# Trials on a minibinder against a YwpF-like protein

The target is a YwpF-like protein from Bacillaceae.

Target sequence: MKTFKLVSFQLVDDQENRQSVSLTNGLIINKEDGENNWILEAVIDKKWYDEFHVLLKDKQKMTVEAKITKETNDPATFIATVASITSIGENRISLLMKGVLKERRLHYAEMLLEDLINQGLSGQDLLQQFKLQLRNRPIKSTSKK

Starting binder sequence: SDPEEDRLLAALVRAFRRGDDREIGRAIERLARYYRRRGDYERARRYLRQALEAYERRLRARQ

Predicted complex (target, then binder):
């Protein structure tokens, strides 16, 4: 297993709204198990307890965008669930999450497919454009958001 | 999901934060035995190899 610093993370909702979670300290572990299973642990303000406790109780999956090692790195995307929440002193909690790392290429392919569907493409036209743009270099849409 | 897995993951994180290769090896081995009991032999084998690597680091550090 390999360990890294968890520098920051955001929760991403179904509307692609991002909620930043400030952390004091973070650890991220690649389990290296061939299944892209990771562990994310963050020391955060106790004010987050109720929100993460609901996610824990409901076993709800969440999308986590995490910056690993350096703040300047591109975020990694995880599909995660809360494993545990532990009190640390008076004002902090340890949030433990289980995550599956989304492969960057699969993430791009999913975003491309959604974009083409939103443009009104369907059937064979959708398939042709998807194959064409997926095999070619990514389009310059990253500068827009 | 499974409380036993969640306890094993918490112990694993604590072992890595302490940097104790004996604790790391034990935590990984317990996780491997959990998956072996569940029939996930490939994941269990990968974790057992990693536990052995942690035990070897411990032995080299004591020499």
């Amino acid at each position: 297993m390999k360990t890294f610093k968890l520098v920051s993370f955001q929760l991403v909702d179904d509307q692609e709204n991002r909620q930043s979670v400030s952390l004091t300290n973070g650890l991220i572990i690649n389990k290296e198990d061939g299944e892209n299973n990771w562990i994310l642990e963050a020391v955060i303000d106790k004010k987050w307890y109720d929100e993460f406790h609901v996610l824990l109780k409901d076993k709800q999956k969440m999308t986590v965008e995490a910056k690993i090692t350096k703040e300047t790195n591109d975020p990694a995307t995880f599909i995660a669930t809360v494993a545990s929440i532990t009190s640390i002193g008076e004002n902090r909690i340890s949030l433990l999450m289980k995550g599956v790392l989304k492969e960057r290429r699969l993430h791009y392919a999913e975003m491309l497919l959604e974009d083409l569907i939103n443009q009104g493409l369907s059937g064979q036209d959708l398939l042709q454009q998807f194959k064409l743009q997926l095999r070619n270099r990514p389009i310059k849409s990253t500068s827009k958001k | 999901s499974d409380p036993e897995e969640d306890r094993l993951l918490a112990a694993l994180v604590r072992a890595f934060r302490r940097g104790d290769d004996r604790e790391i090896g034990r935590a990984i081995e317990r996780l491997a035995r959990y998956y072996r009991r569940r029939g996930d032999y490939e994941r269990a084998r990968r974790y057992l190899r990693q536990a052995l690597e942690a035990y070897e680091r411990r032995l080299r550090a004591r020499q």

All structures and outcomes here are computed predictions, not measurements, and real binding may differ.

## Trial 1: Leu8Ile and Arg58Tyr

The starting design is the first reference. Its Leu8 (helix 1) and Arg58 (helix 3) make no steady target contact. With Leu8Ile and Arg58Tyr in place, the binder is predicted to bind far better, and this variant becomes the reference.

Neither new residue holds on to the target, so contacts do not explain the gain, and neither change can take sole credit.

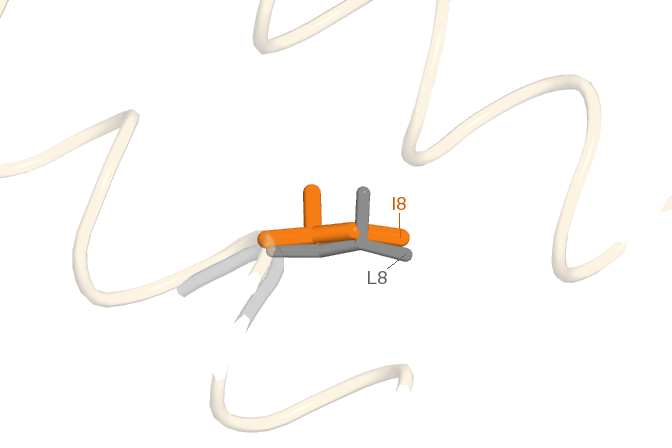
Leu8Ile, with the old side chain gray and the new one orange; target residues, blue in the close-ups, are too distant to appear here. Only one of the repeated predictions is pictured each time, with dashes for its possible hydrogen bonds; some don't hold up in repeat predictions, and the text doesn't count them.

## Trial 2: Leu9Ile

Binder Leu9, in helix 1, rests against target Ile39 and Lys98. The binder bearing Leu9Ile is expected to stick about as well as the reference, which stays.

Isoleucine keeps both partners and adds target Leu96. Reshaping this hydrophobic side chain apparently matters little.

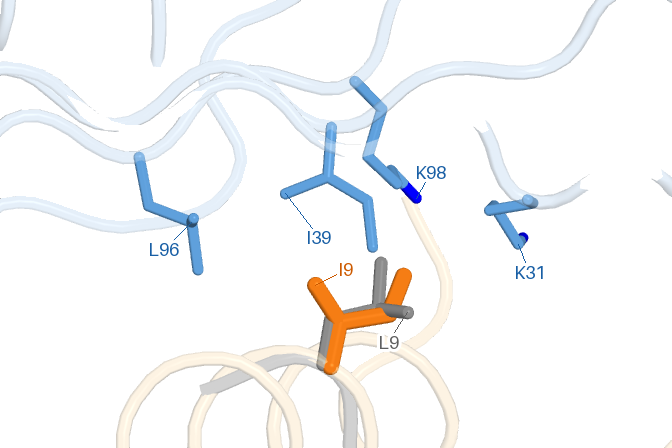
Leu9Ile with target Lys31, Ile39, Leu96 and Lys98.

## Trial 3: Leu52Arg

Binder Leu52, in helix 3, has no lasting target contact. With Leu52Arg included, the binder is predicted to outbind the reference, and the change is carried forward.

Arginine also finds no steady partner on the target. A charged side chain may suit this part of the helix better, but the interface offers no explanation.

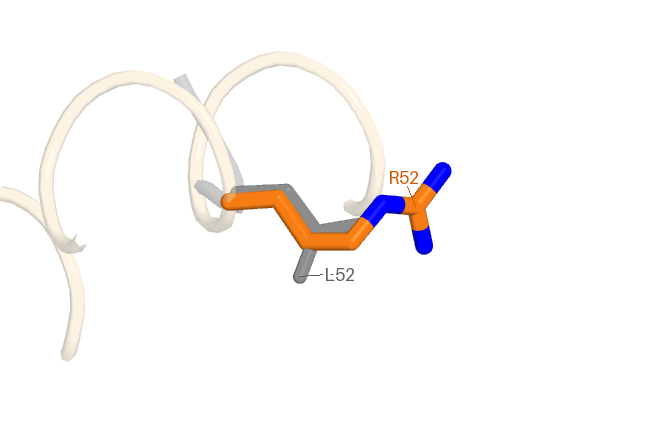
Leu52Arg, with no target residue near enough to draw.

## Trial 4: Arg46His

Binder Arg46, in helix 3, lies against Asp33 in a target loop. The computed verdict on Arg46His is reduced binding, so arginine stays.

Histidine touches target Glu32 and Asp33 and hydrogen-bonds to the Glu32 backbone. However, binder Gln50 loses its own bond to that backbone, and binder Arg43 loses contact with target Glu35. A long, positive side chain probably suits this acidic loop better than a mostly neutral ring.

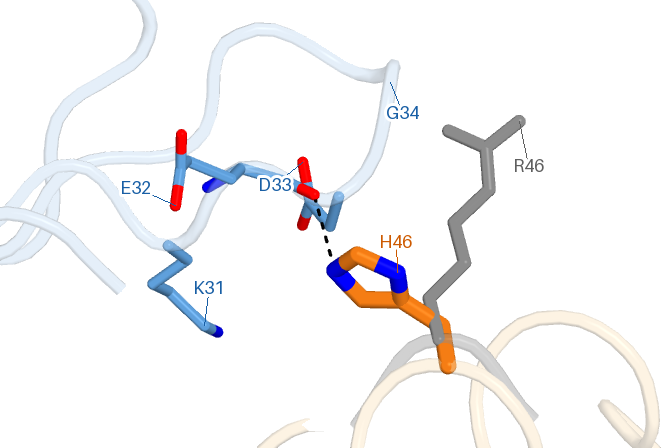
Arg46His with target Lys31, Glu32, Asp33 and Gly34.

## Trial 5: Leu9Asp

Binder Leu9 still sits against target Ile39 and Lys98. With Leu9Asp in place, modelled binding improves, and this variant becomes the reference.

Aspartate retains both contacts and forms salt bridges with target Lys31 and Lys98. Binder Glu5 also gains a bridge to that Lys31. The likely lesson is that a position within reach of these lysines benefits more from negative charge than from hydrophobic surface.

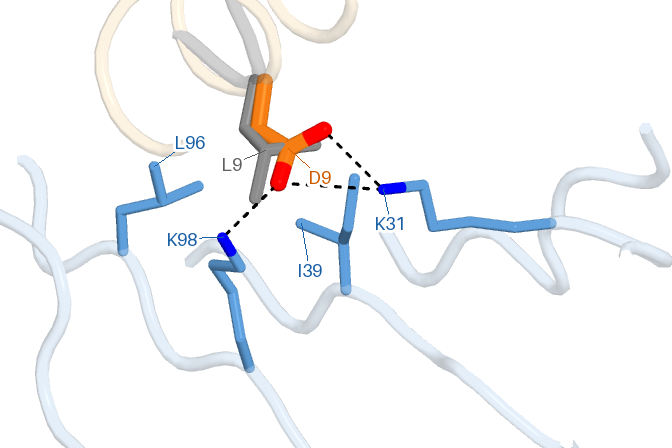
Leu9Asp with target Lys31, Ile39, Leu96 and Lys98.

## Trial 6: Tyr47Arg

Binder Tyr47, in helix 3, contacts target Met1, Lys31 and Asp33, and hydrogen-bonds to the last. The binder bearing Tyr47Arg is predicted to stick far worse than the reference, so tyrosine stays.

Arginine touches target Asp33 and bonds to the Glu32 backbone, but gives up Met1 and Lys31. Binder Arg43 loses its salt bridge to target Asp33, binder Arg46 its contact there, and binder Gln50 its bond to the target Met1 backbone. The ring seems to organize this patch in a way that extra positive charge cannot replace.

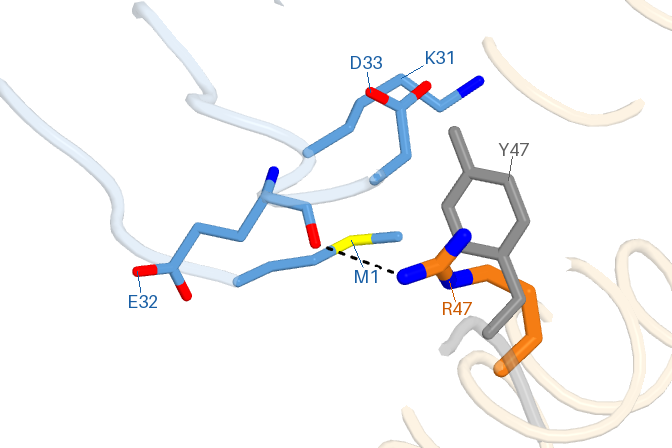
Tyr47Arg with target Met1, Lys31, Glu32 and Asp33.

## Trial 7: Ile28Met and Leu31Met

In the binder's helix 2, Ile28 leans on target Met1, while Leu31 only grazes target Met1 and Lys31. With both changes included, the binder is expected to underperform the reference, and neither is kept.

Binder Met28 still meets target Met1, and binder Met31 just brushes target Lys31. That lysine gains a hydrogen bond with binder Tyr47 but loses its bridge to binder Glu5. Flexible methionines may support the fold less well than branched residues, though the two effects cannot be separated.

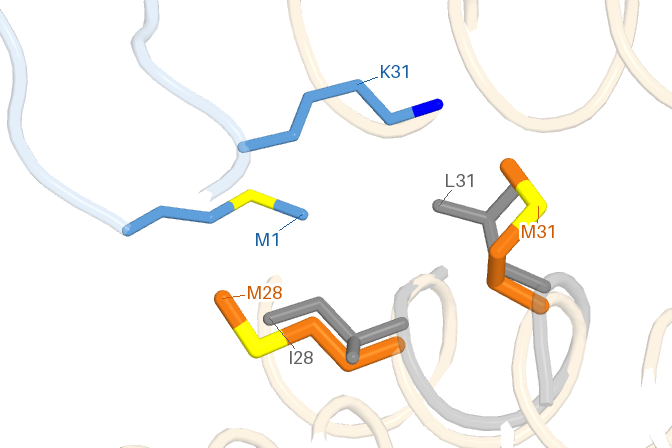
Ile28Met and Leu31Met with target Met1 and Lys31.

## Trial 8: Leu12Ser

Binder Leu12, in helix 1, nestles against target Met1. The verdict on Leu12Ser is reduced predicted binding, and the reference stands.

Serine makes no steady target contact. It is probably too short and polar to cover the methionine.

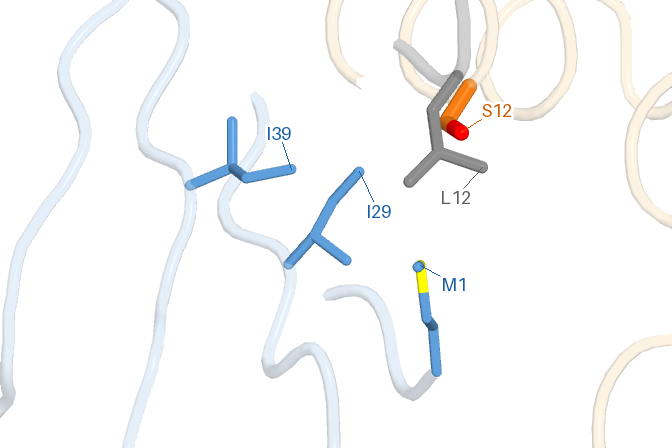
Leu12Ser with target Met1, Ile29 and Ile39.

## Trial 9: Asp9Trp

Binder Asp9 pairs with target Lys31 and Lys98 and touches Ile39. With Asp9Trp in place, the binder is predicted to bind worse, so aspartate stays.

Tryptophan spreads over target Met1, Ile29, Lys31 and Ile39 but cannot form salt bridges. Other helix 1 contacts shift, and binder Arg43 loses its bridge to target Asp33. Broader contact apparently does not repay the lost charge pairing.

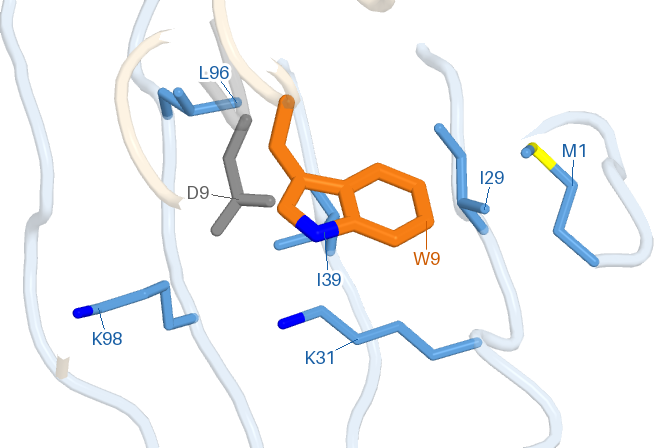
Asp9Trp with target Met1, Ile29, Lys31, Ile39, Leu96 and Lys98.

## Trial 10: Asp9Trp and Arg46Tyr

In the reference, Asp9 bridges target Lys31 and Lys98, and Arg46 touches target Asp33. The binder bearing both changes is expected to stick far worse, and the pair is dropped.

Tryptophan takes the same partners as in trial 9. Tyrosine hydrogen-bonds to target Glu32 and the Met1 backbone, while binder Arg43 loses its bridge to target Asp33 and its contact with Glu35. The decline exceeds that of Asp9Trp alone, suggesting again that removing arginine beside the acidic loop is costly.

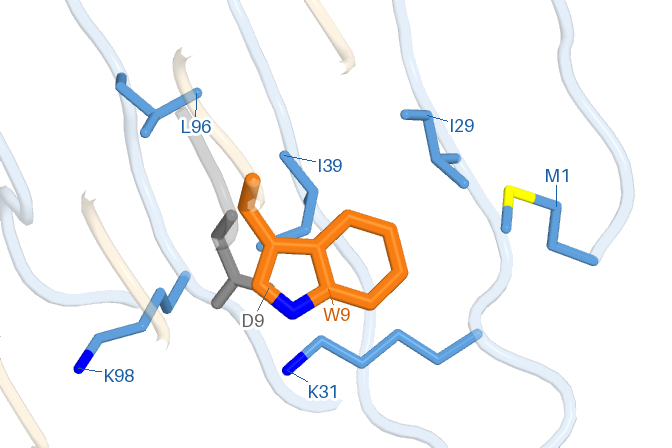
Asp9Trp in the double variant, with target Met1, Ile29, Lys31, Ile39, Leu96 and Lys98.

## Trial 11: Gln50His

Binder Gln50, in helix 3, rests on target Met1 and hydrogen-bonds to the target backbone at Met1, Lys31 and Glu32. With Gln50His included, predicted binding tracks the reference closely, and glutamine is retained.

Histidine reproduces all these contacts, probably because it too can donate and accept hydrogen bonds at a similar reach.

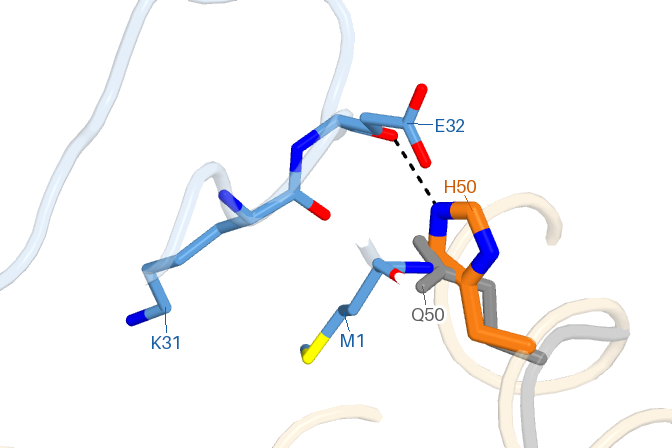
Gln50His with target Met1, Lys31 and Glu32.

## Trial 12: Arg17Lys

Binder Arg17, in helix 1, lies along target Leu27 and forms a salt bridge with target Glu41. The modelled verdict on Arg17Lys is essentially unchanged binding, and the reference stays.

Lysine keeps the bridge but not the leucine contact, suggesting that charge is the more important contribution.

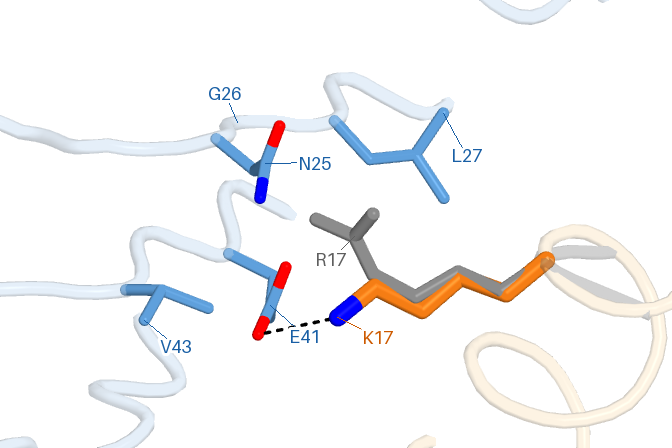
Arg17Lys with target Asn25, Gly26, Leu27, Glu41 and Val43.

## Trial 13: Glu5Trp

Binder Glu5, in helix 1, forms salt bridges with target Lys31 and Lys98. With Glu5Trp in place, predicted binding is far worse, and the change is dropped.

The variant cannot be placed reliably on the target, so its contacts are unknown. Losing the charge pairing and adding bulk are both possible causes.

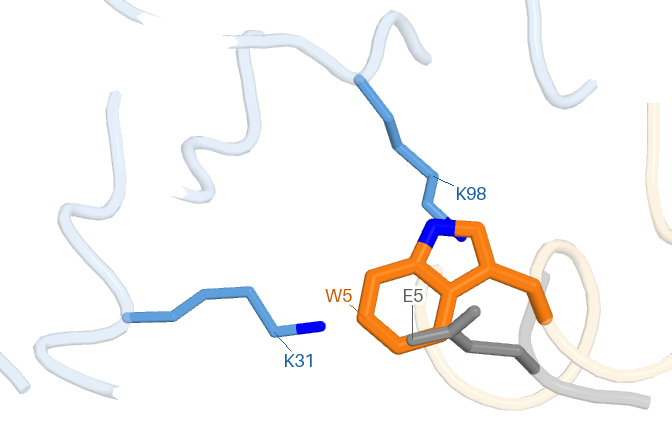
Glu5Trp laid onto the earlier design's pose, with target Lys31 and Lys98.

## Trial 14: Leu12Asp

Binder Leu12 offers target Met1 a hydrophobic surface. The binder bearing Leu12Asp is predicted to stick far worse than the reference, so leucine stays.

Aspartate still touches the methionine, but binder Asp9 no longer fits snugly against target Lys98. Burying a charge in nonpolar surroundings is costly, which could explain why aspartate fares worse here than serine.

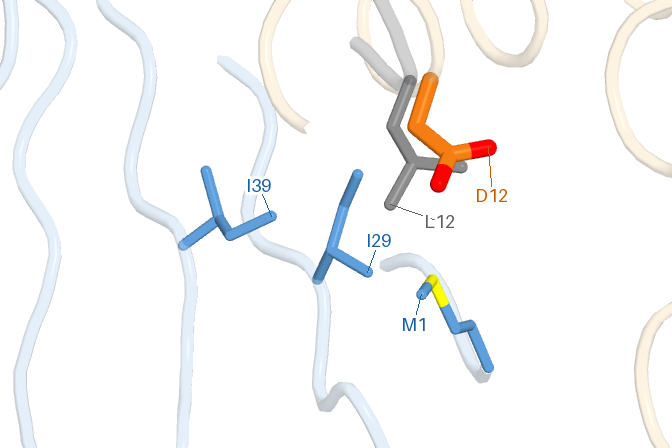
Leu12Asp with target Met1, Ile29 and Ile39.

## Trial 15: Val13Leu

Binder Val13, in helix 1, touches Glu41 on a target strand. With Val13Leu included, the binder is expected to underperform the reference, and valine is retained.

Leucine keeps that contact and reaches target Leu27, but close contact is lost between binder Asp6 and target Ala83, and between binder Asp9 and target Lys98. The larger side chain may nudge the helix out of position.

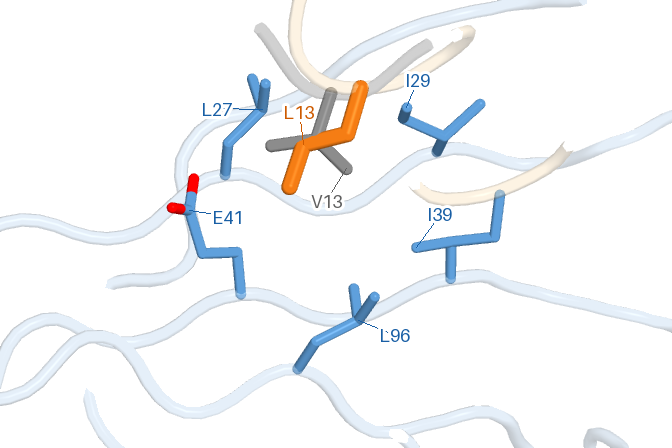
Val13Leu with target Leu27, Ile29, Ile39, Glu41 and Leu96.

## Trial 16: Ala11Leu

Binder Ala11, in helix 1, has no steady target partner. The verdict on Ala11Leu is roughly unchanged predicted binding, and alanine stays.

Leucine gains no partner either, so the added bulk probably lies outside the interface.

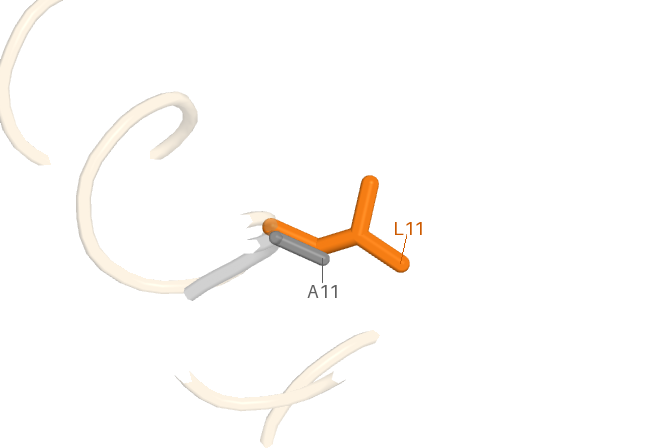
Ala11Leu, with no target residue near enough to draw.

## The best design: Leu8Ile, Leu9Asp, Leu52Arg and Arg58Tyr

The reference set in trial 5 is the best overall. It is predicted to bind far better than the start, with a confidently modelled interface.

Final binder sequence: SDPEEDRIDAALVRAFRRGDDREIGRAIERLARYYRRRGDYERARRYLRQAREAYERYLRARQ

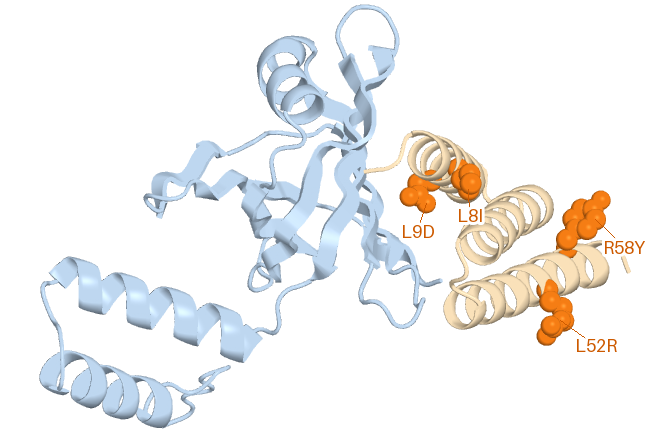
The final complex, with the target pale blue, the binder pale orange and side chains that differ from the start as orange spheres.

## What the predictions favor

On helix 1, the predictions favor acidic binder residues at 5 and 9, facing target Lys31 and Lys98, with binder Asp6 also bridging to the latter. Binder position 13 prefers compact valine to leucine, and position 17 accepts arginine or lysine opposite target Glu41.

Around target Met1, the favored design places hydrophobic Leu12, Phe16 and Ile28, although Phe16, like Asp6, is never varied. Against the target loop from Lys31 to Glu35, it places Tyr47, Arg46 and the untested Arg43, with either glutamine or histidine serving at 50 to bond to the backbone. Binder Arg52 and the Ile8 and Tyr58 pair also help predicted binding without steady target contact.

The changes to avoid in the binder are serine or aspartate at 12, tryptophan at 5 or 9, rings at 46, arginine at 47, and paired methionines at 28 and 31. New contacts alone are a poor guide on this target, since several come at the expense of existing ones.